Interviewer: The binder covers a helical surface of large ribosomal subunit protein uL29 from the Patescibacteria group, where alanines and leucines lie among arginines and lysines.

The target is: MKRKDTLKELRAKSAEALVRERATLATHLRDLAFKLSSNQLKDVRKVREAKTRLARVNAVLAEKATA

The starting minibinder, our first parent, is: DEGGSIEVVAYDERFGVDIRIIFYPSDDIFKEYIYDENGELIIFIKVDLEENEISVKVFVEMNDKILDIIVEGLMFLLDVIDAVERERAEEAAQ

The predicted pose of the binder on its target:
């Protein structure tokens, strides 16, 4: 999906929902990294996708904190 | 600091910012400092691996440019963390 649509989705979420998603994404990213290190991850693009979403979640959280 | 900090320095020409990352192995903490073209600190990001926490502090007015810098800065930091963790995991497995 487009970057613009993803940020719109994230901005619509509450800070509490974003905090929960941040925790979930952090755990997911660690699982992907483990699979990658053990040659169990076939689609390595999932790592970058998870990083991108985590970065956007944290950016929107920072935006909400300064509002 | 005798704790064995590791330092990464980079420049992002798209935004004209300097980036400094410091890893504190004893605490499993990464700190990222992002500076504007005048050398002023505009964004600070901390990743605490032990507590599984990320915090972002913004020292300037938030706008779409600052949001983009946070996203790209954190993506860079996460890439650095992955590289460090991969290196440590490989050493432990030997």
């Amino acid at each position: 999906m487009k970057r613009k649509d993803t940020l719109k989705e994230l901005r619509a979420k509450s800070a509490e929902a974003l905090v929960r998603e941040r925790a979930t994404l952090a755990t997911h990213l660690r699982d992907l990294a483990f699979k990658l290190s053990s040659n169990q991850l076939k689609d390595v693009r999932k790592v970058r996708e998870a990083k991108t979403r985590l970065a956007r979640v944290n950016a929107v959280l920072a935006e909400k904190a300064t509002a | 600091d005798e704790g064995g900090s590791i330092e990464v320095v980079a420049y992002d020409e798209r935004f004209g910012v300097d980036i400094r990352i410091i890893f504190y192995p004893s605490d499993d903490i990464f700190k990222e400092y992002i500076y504007d073209e005048n050398g002023e600190l505009i964004i600070f990001i901390k990743v605490d691996l032990e507590e599984n926490e990320i915090s972002v502090k913004v020292f300037v007015e938030m706008n779409d440019k600052i949001l983009d810098i946070i996203v790209e800065g954190l993506m860079f930091l996460l890439d650095v963390i992955d590289a460090v963790e991969r290196e440590r995991a490989e050493e432990a497995a030997q």

How are its swaps judged?

Designer: Each is compared with the parent, the best design so far. All structures and outcomes are computed, with no experimental confirmation.

Interviewer: L78, on the binder's helix, rests against target K51. Is L78K an improvement or a regression?

Designer: A large predicted regression, with no reliable pose. A positive charge probably sits badly beside the target's lysine.

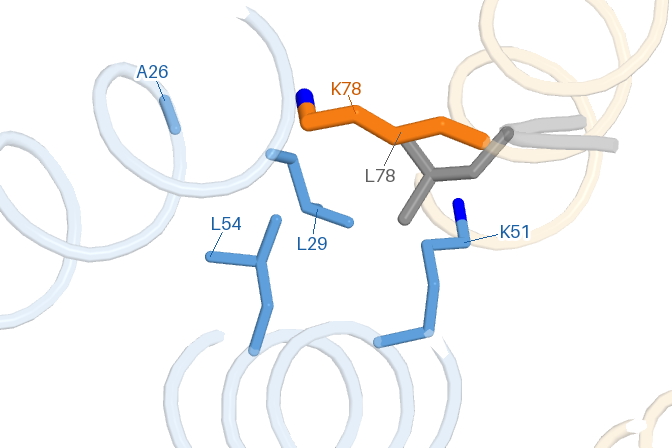
L78K near target A26, L29, K51 and L54, with the old side chain gray, the new one orange and target residues blue. Throughout, dashed lines are the polar contacts of just the one model drawn; the text goes by what most predictions agree on, which may be fewer bonds.

Interviewer: N52, on the binder's fifth strand, hydrogen-bonds to target R30. Does N52Q weaken the interaction?

Designer: No, predicted binding is essentially unaffected. Glutamine only grazes R30, suggesting that this bond is dispensable. The parent stays.

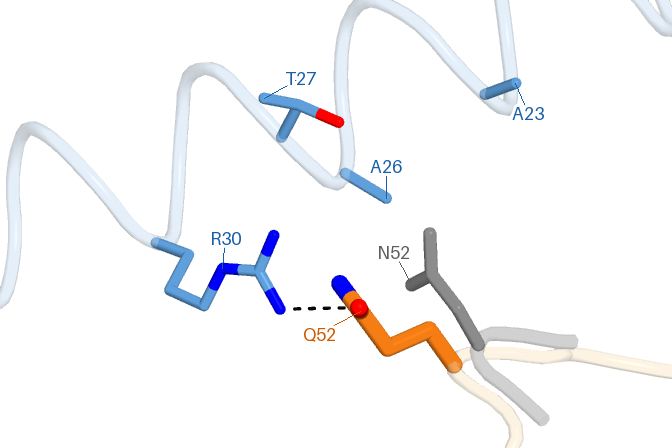
N52Q near target A23, A26, T27 and R30.

Interviewer: Back to the leucine against target K51: does the L78E design bind less or more avidly?

Designer: Far less avidly, by prediction, and its placement is uncertain. Both charges fail here, so the position probably needs hydrophobic packing.

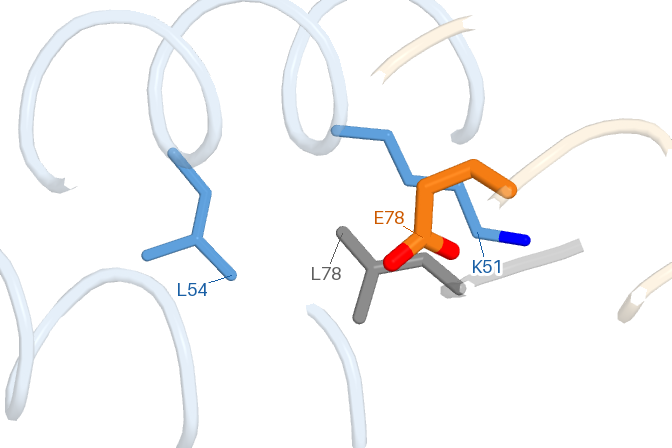
L78E beside target K51 and L54.

Interviewer: L74, on the binder's helix, touches target A55 and N58. Does L74F undermine what the parent does well?

Designer: Yes, predicted binding falls, and no dependable pose emerges. The ring may be too bulky so close to the target's helix.

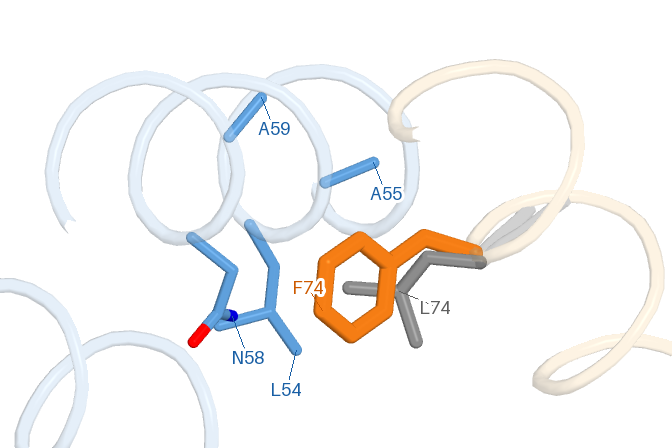
L74F laid onto the parent's pose, near target L54, A55, N58 and A59.

Interviewer: How would you describe the impact of L74S, at that same leucine?

Designer: Positive, the prediction says. Serine keeps the contact with target A55 and hydrogen-bonds to N58, while binder M75 gains packing against target K51 and A55. A smaller residue may let the helices settle together. This design becomes the parent.

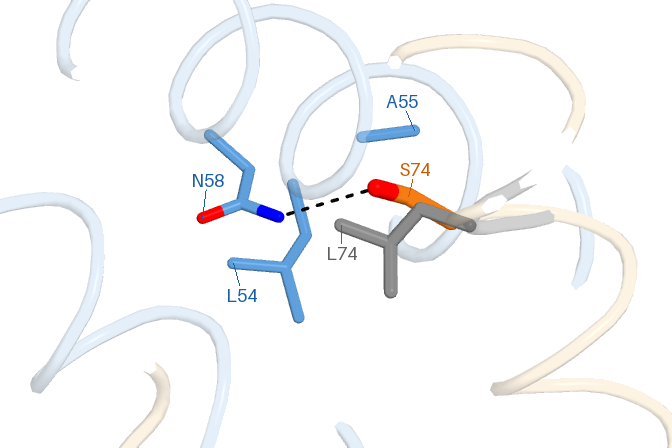
L74S beside target L54, A55 and N58.

Interviewer: D82, further along the binder's helix, forms a salt bridge with target K51. Is binding up, down or flat after D82E?

Designer: Up, as modelled. Glutamate keeps the bridge and also packs against K51, probably thanks to its extra methylene. Binder L49 gains a backbone hydrogen bond to target R30, and binder N52 bonds to the backbone of target A23. The swap carries forward.

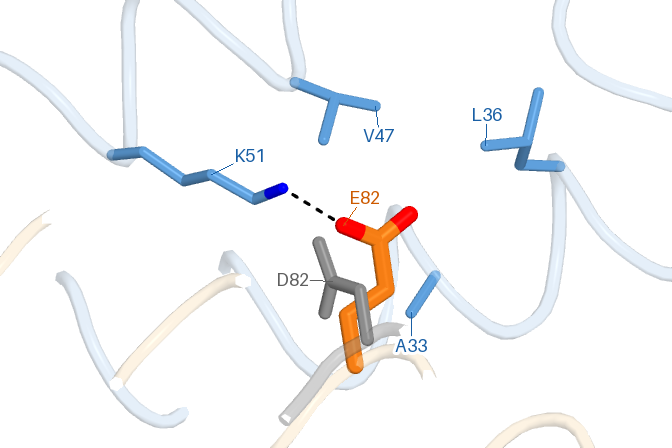
D82E near target A33, L36, V47 and K51.

Interviewer: D68, early in the binder's helix, pairs with target R3. Is D68E an improvement or a regression?

Designer: Neither; it is predicted to perform on par. The salt bridge survives, presumably because the flexible arginine accommodates either length. The parent keeps aspartate.

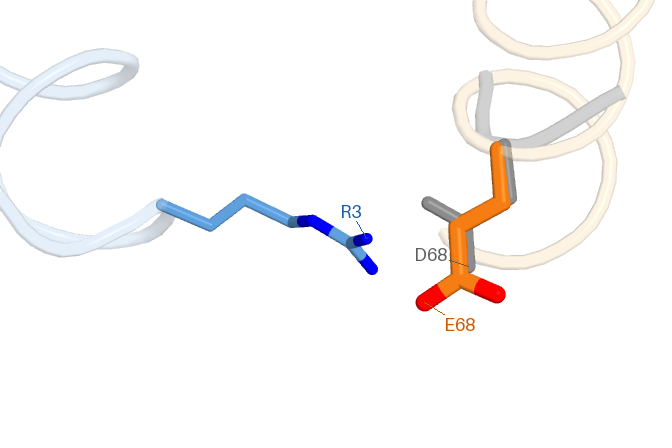
D68E beside target R3.

Interviewer: D64, near that helix's start, only brushes target R11. Does D64S weaken the interaction?

Designer: Yes, predicted binding weakens sharply. Serine makes no lasting target contact, and the binder loses both the D68 bridge to R3 and the N52 bond to A23. Negative charge may help position this end near the target's arginines, though so faint a contact hardly explains the drop.

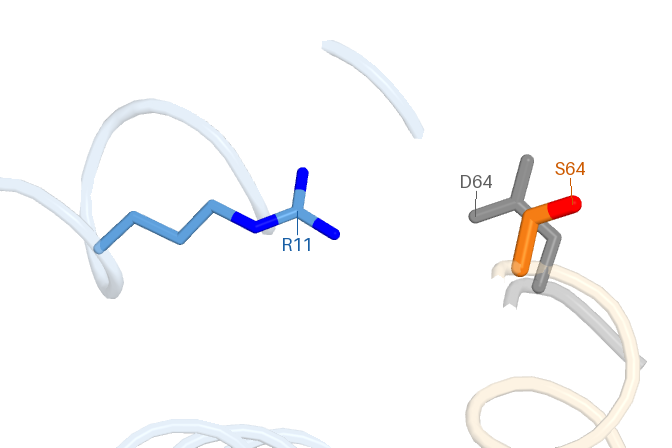
D64S near target R11.

Interviewer: Toward the helix's other end, binder E85 forms a salt bridge with target R30. Does E85M bind less or more avidly?

Designer: Much less avidly, in the prediction. Methionine finds no stable partner, and binder L78 loses contact with target L29. Bridges appear from binder D64 and E72 to target R11 and R3, but apparently cannot replace the anchor at this end.

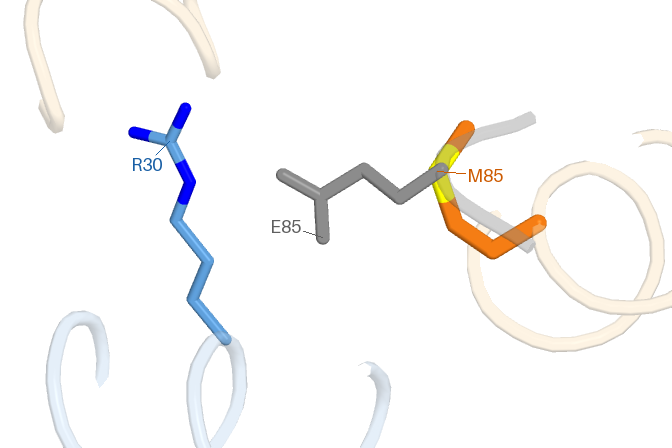
E85M beside target R30.

Interviewer: Binder M75, mid-helix, lies against target R48, K51, T52 and A55. Does M75V undermine the parent?

Designer: Yes, the computed loss is large. Valine only skims those residues, and binder S74 loses its bond to target N58. The short, branched side chain probably lacks the reach.

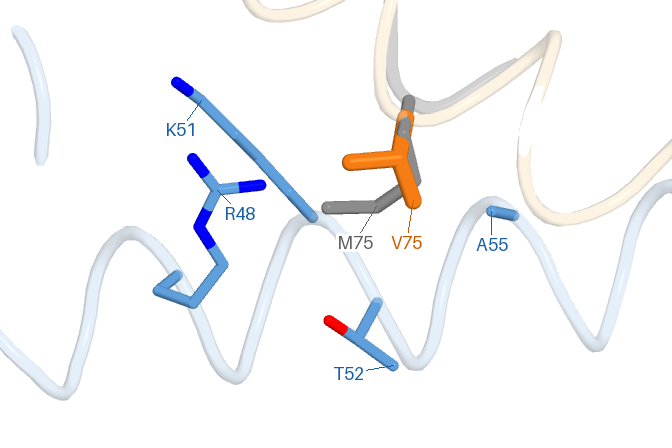
M75V near target R48, K51, T52 and A55.

Interviewer: F44, on the binder's fourth strand, has no consistent target contact. What is the impact of F44V?

Designer: Negative, by prediction. Valine makes no such contact either, but binder L49 and N52 lose their bonds to target R30 and A23. Removing the ring may disturb the binder's own packing.

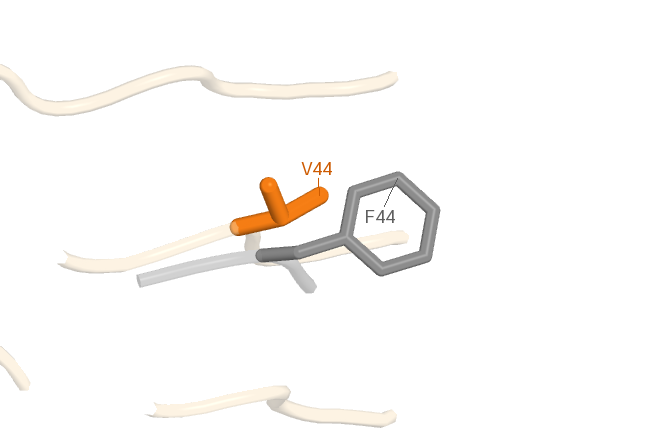
F44V, with no target residue close enough to draw.

Interviewer: E2, in a loop at the binder's N-terminus, also lacks a regular target partner. Up, down or flat after E2P?

Designer: Predicted binding is up, and this design becomes the parent. Proline does not engage the target either, so the contacts leave the gain unexplained.

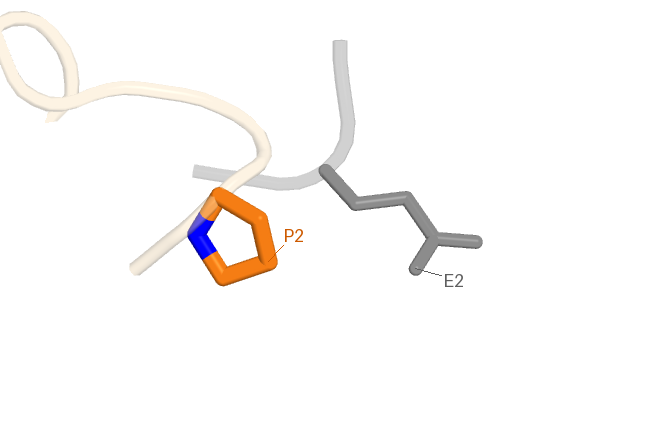
E2P, with the old binder laid onto the new pose and no target residue nearby.

Interviewer: Return to binder M75, against target R48, K51, T52 and A55. Is M75Q an improvement or a regression?

Designer: A large regression in predicted binding. Glutamine touches K51 and hydrogen-bonds to T52's side chain and backbone, but the broader packing goes, as does binder V71's contact with target A55. Together with valine, this suggests a need for both length and hydrophobicity.

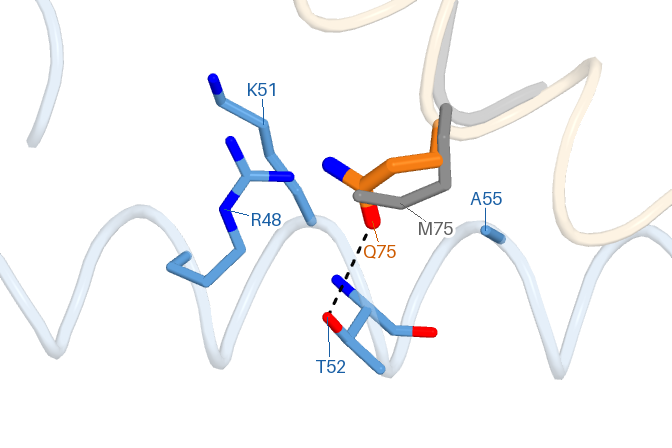
M75Q near target R48, K51, T52 and A55.

Interviewer: D18, on the binder's second strand, makes no sustained target contact. Does D18P weaken the interaction?

Designer: Yes, as modelled. Proline gains no target partner, although binder D64 forms a bridge to target R11. The contacts don't explain the loss; proline, lacking a backbone amide hydrogen, may disrupt the sheet.

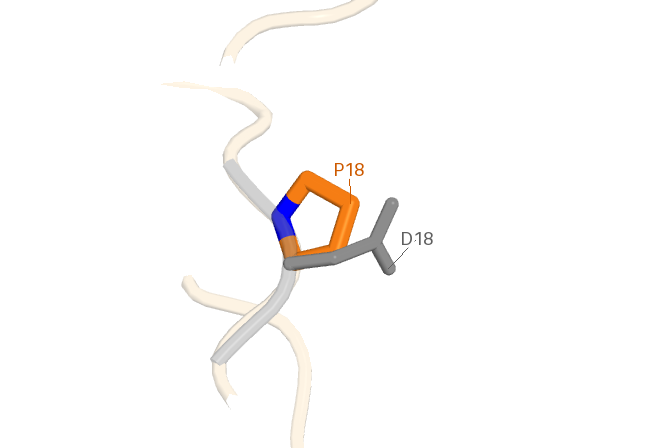
D18P, with no target residue close enough to draw.

Interviewer: Binder S74 touches target A55 and hydrogen-bonds to N58. Does S74V bind less or more avidly?

Designer: About equally avidly, by prediction, so serine stays. Valine keeps the A55 contact without the hydrogen bond, while binder I54 gains packing against target N58. Small size probably matters more here than that bond.

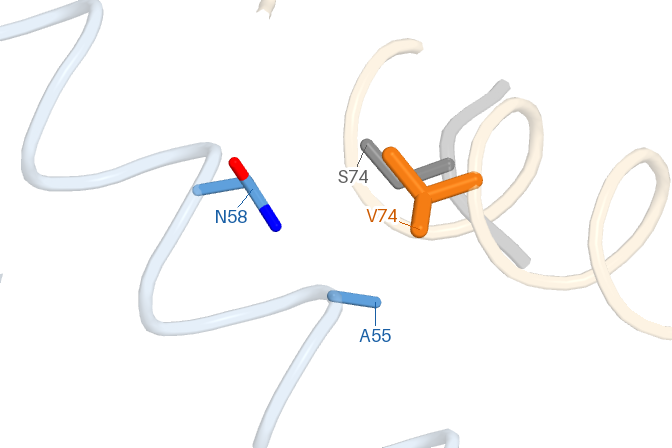
S74V beside target A55 and N58.

Interviewer: Binder N52 now hydrogen-bonds to target T27 and the backbone of A23. Does N52H undermine the parent?

Designer: Yes, predicted binding declines, and histidine holds no lasting target contact. Glutamine is tolerated in an earlier parent, so a flexible amide may fit where a ring does not.

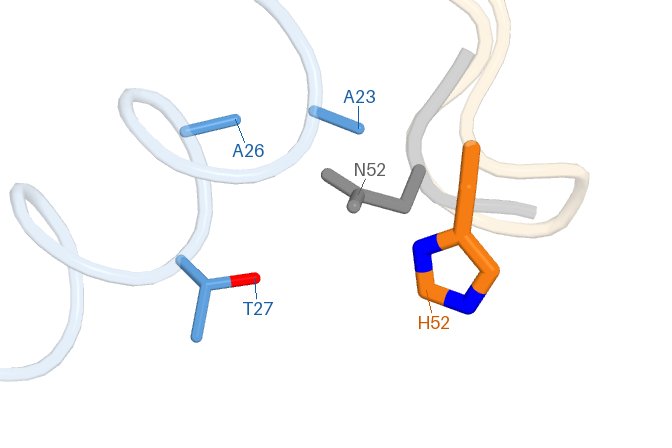
N52H near target A23, A26 and T27.

Interviewer: Which design is best overall?

Designer: The one carrying E2P, L74S and D82E. It is predicted to bind far better than the start, with a confidently modelled interface.

Its sequence is: DPGGSIEVVAYDERFGVDIRIIFYPSDDIFKEYIYDENGELIIFIKVDLEENEISVKVFVEMNDKILDIIVEGSMFLLDVIEAVERERAEEAAQ

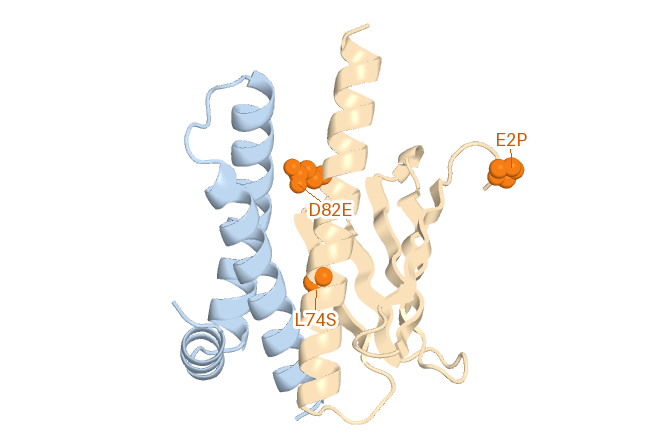
The final complex, with the target pale blue, the binder pale orange and the side chains changed by E2P, L74S and D82E as orange spheres.

Interviewer: What does this target want from a binder?

Designer: The predictions favor a hydrophobic helix face bordered by acids. Binder L67, I70 and V71 cover the patch around target A55 and A59, while M75 and L78 supply nonpolar bulk around target K51. Binder position 74 does best small, as serine or valine.

Among the binder's acids, D68 pairs with target R3, D79 with R48 and K51, E82 with K51, and E85 with R30. Glutamate is preferred to aspartate at 82, and D64 is worth keeping. Alongside, the binder's fifth strand offers an amide at 52, a backbone bond from I54 to target R22, and packing from V56 and V58 against target A62 and T66.

The predictions disfavor charge at binder position 78, a short or polar residue at 75, rings at 52 or 74, and losing the acids at 64 or 85. They also warn against shrinking F44 or putting proline at 18, even though neither position directly grips the target.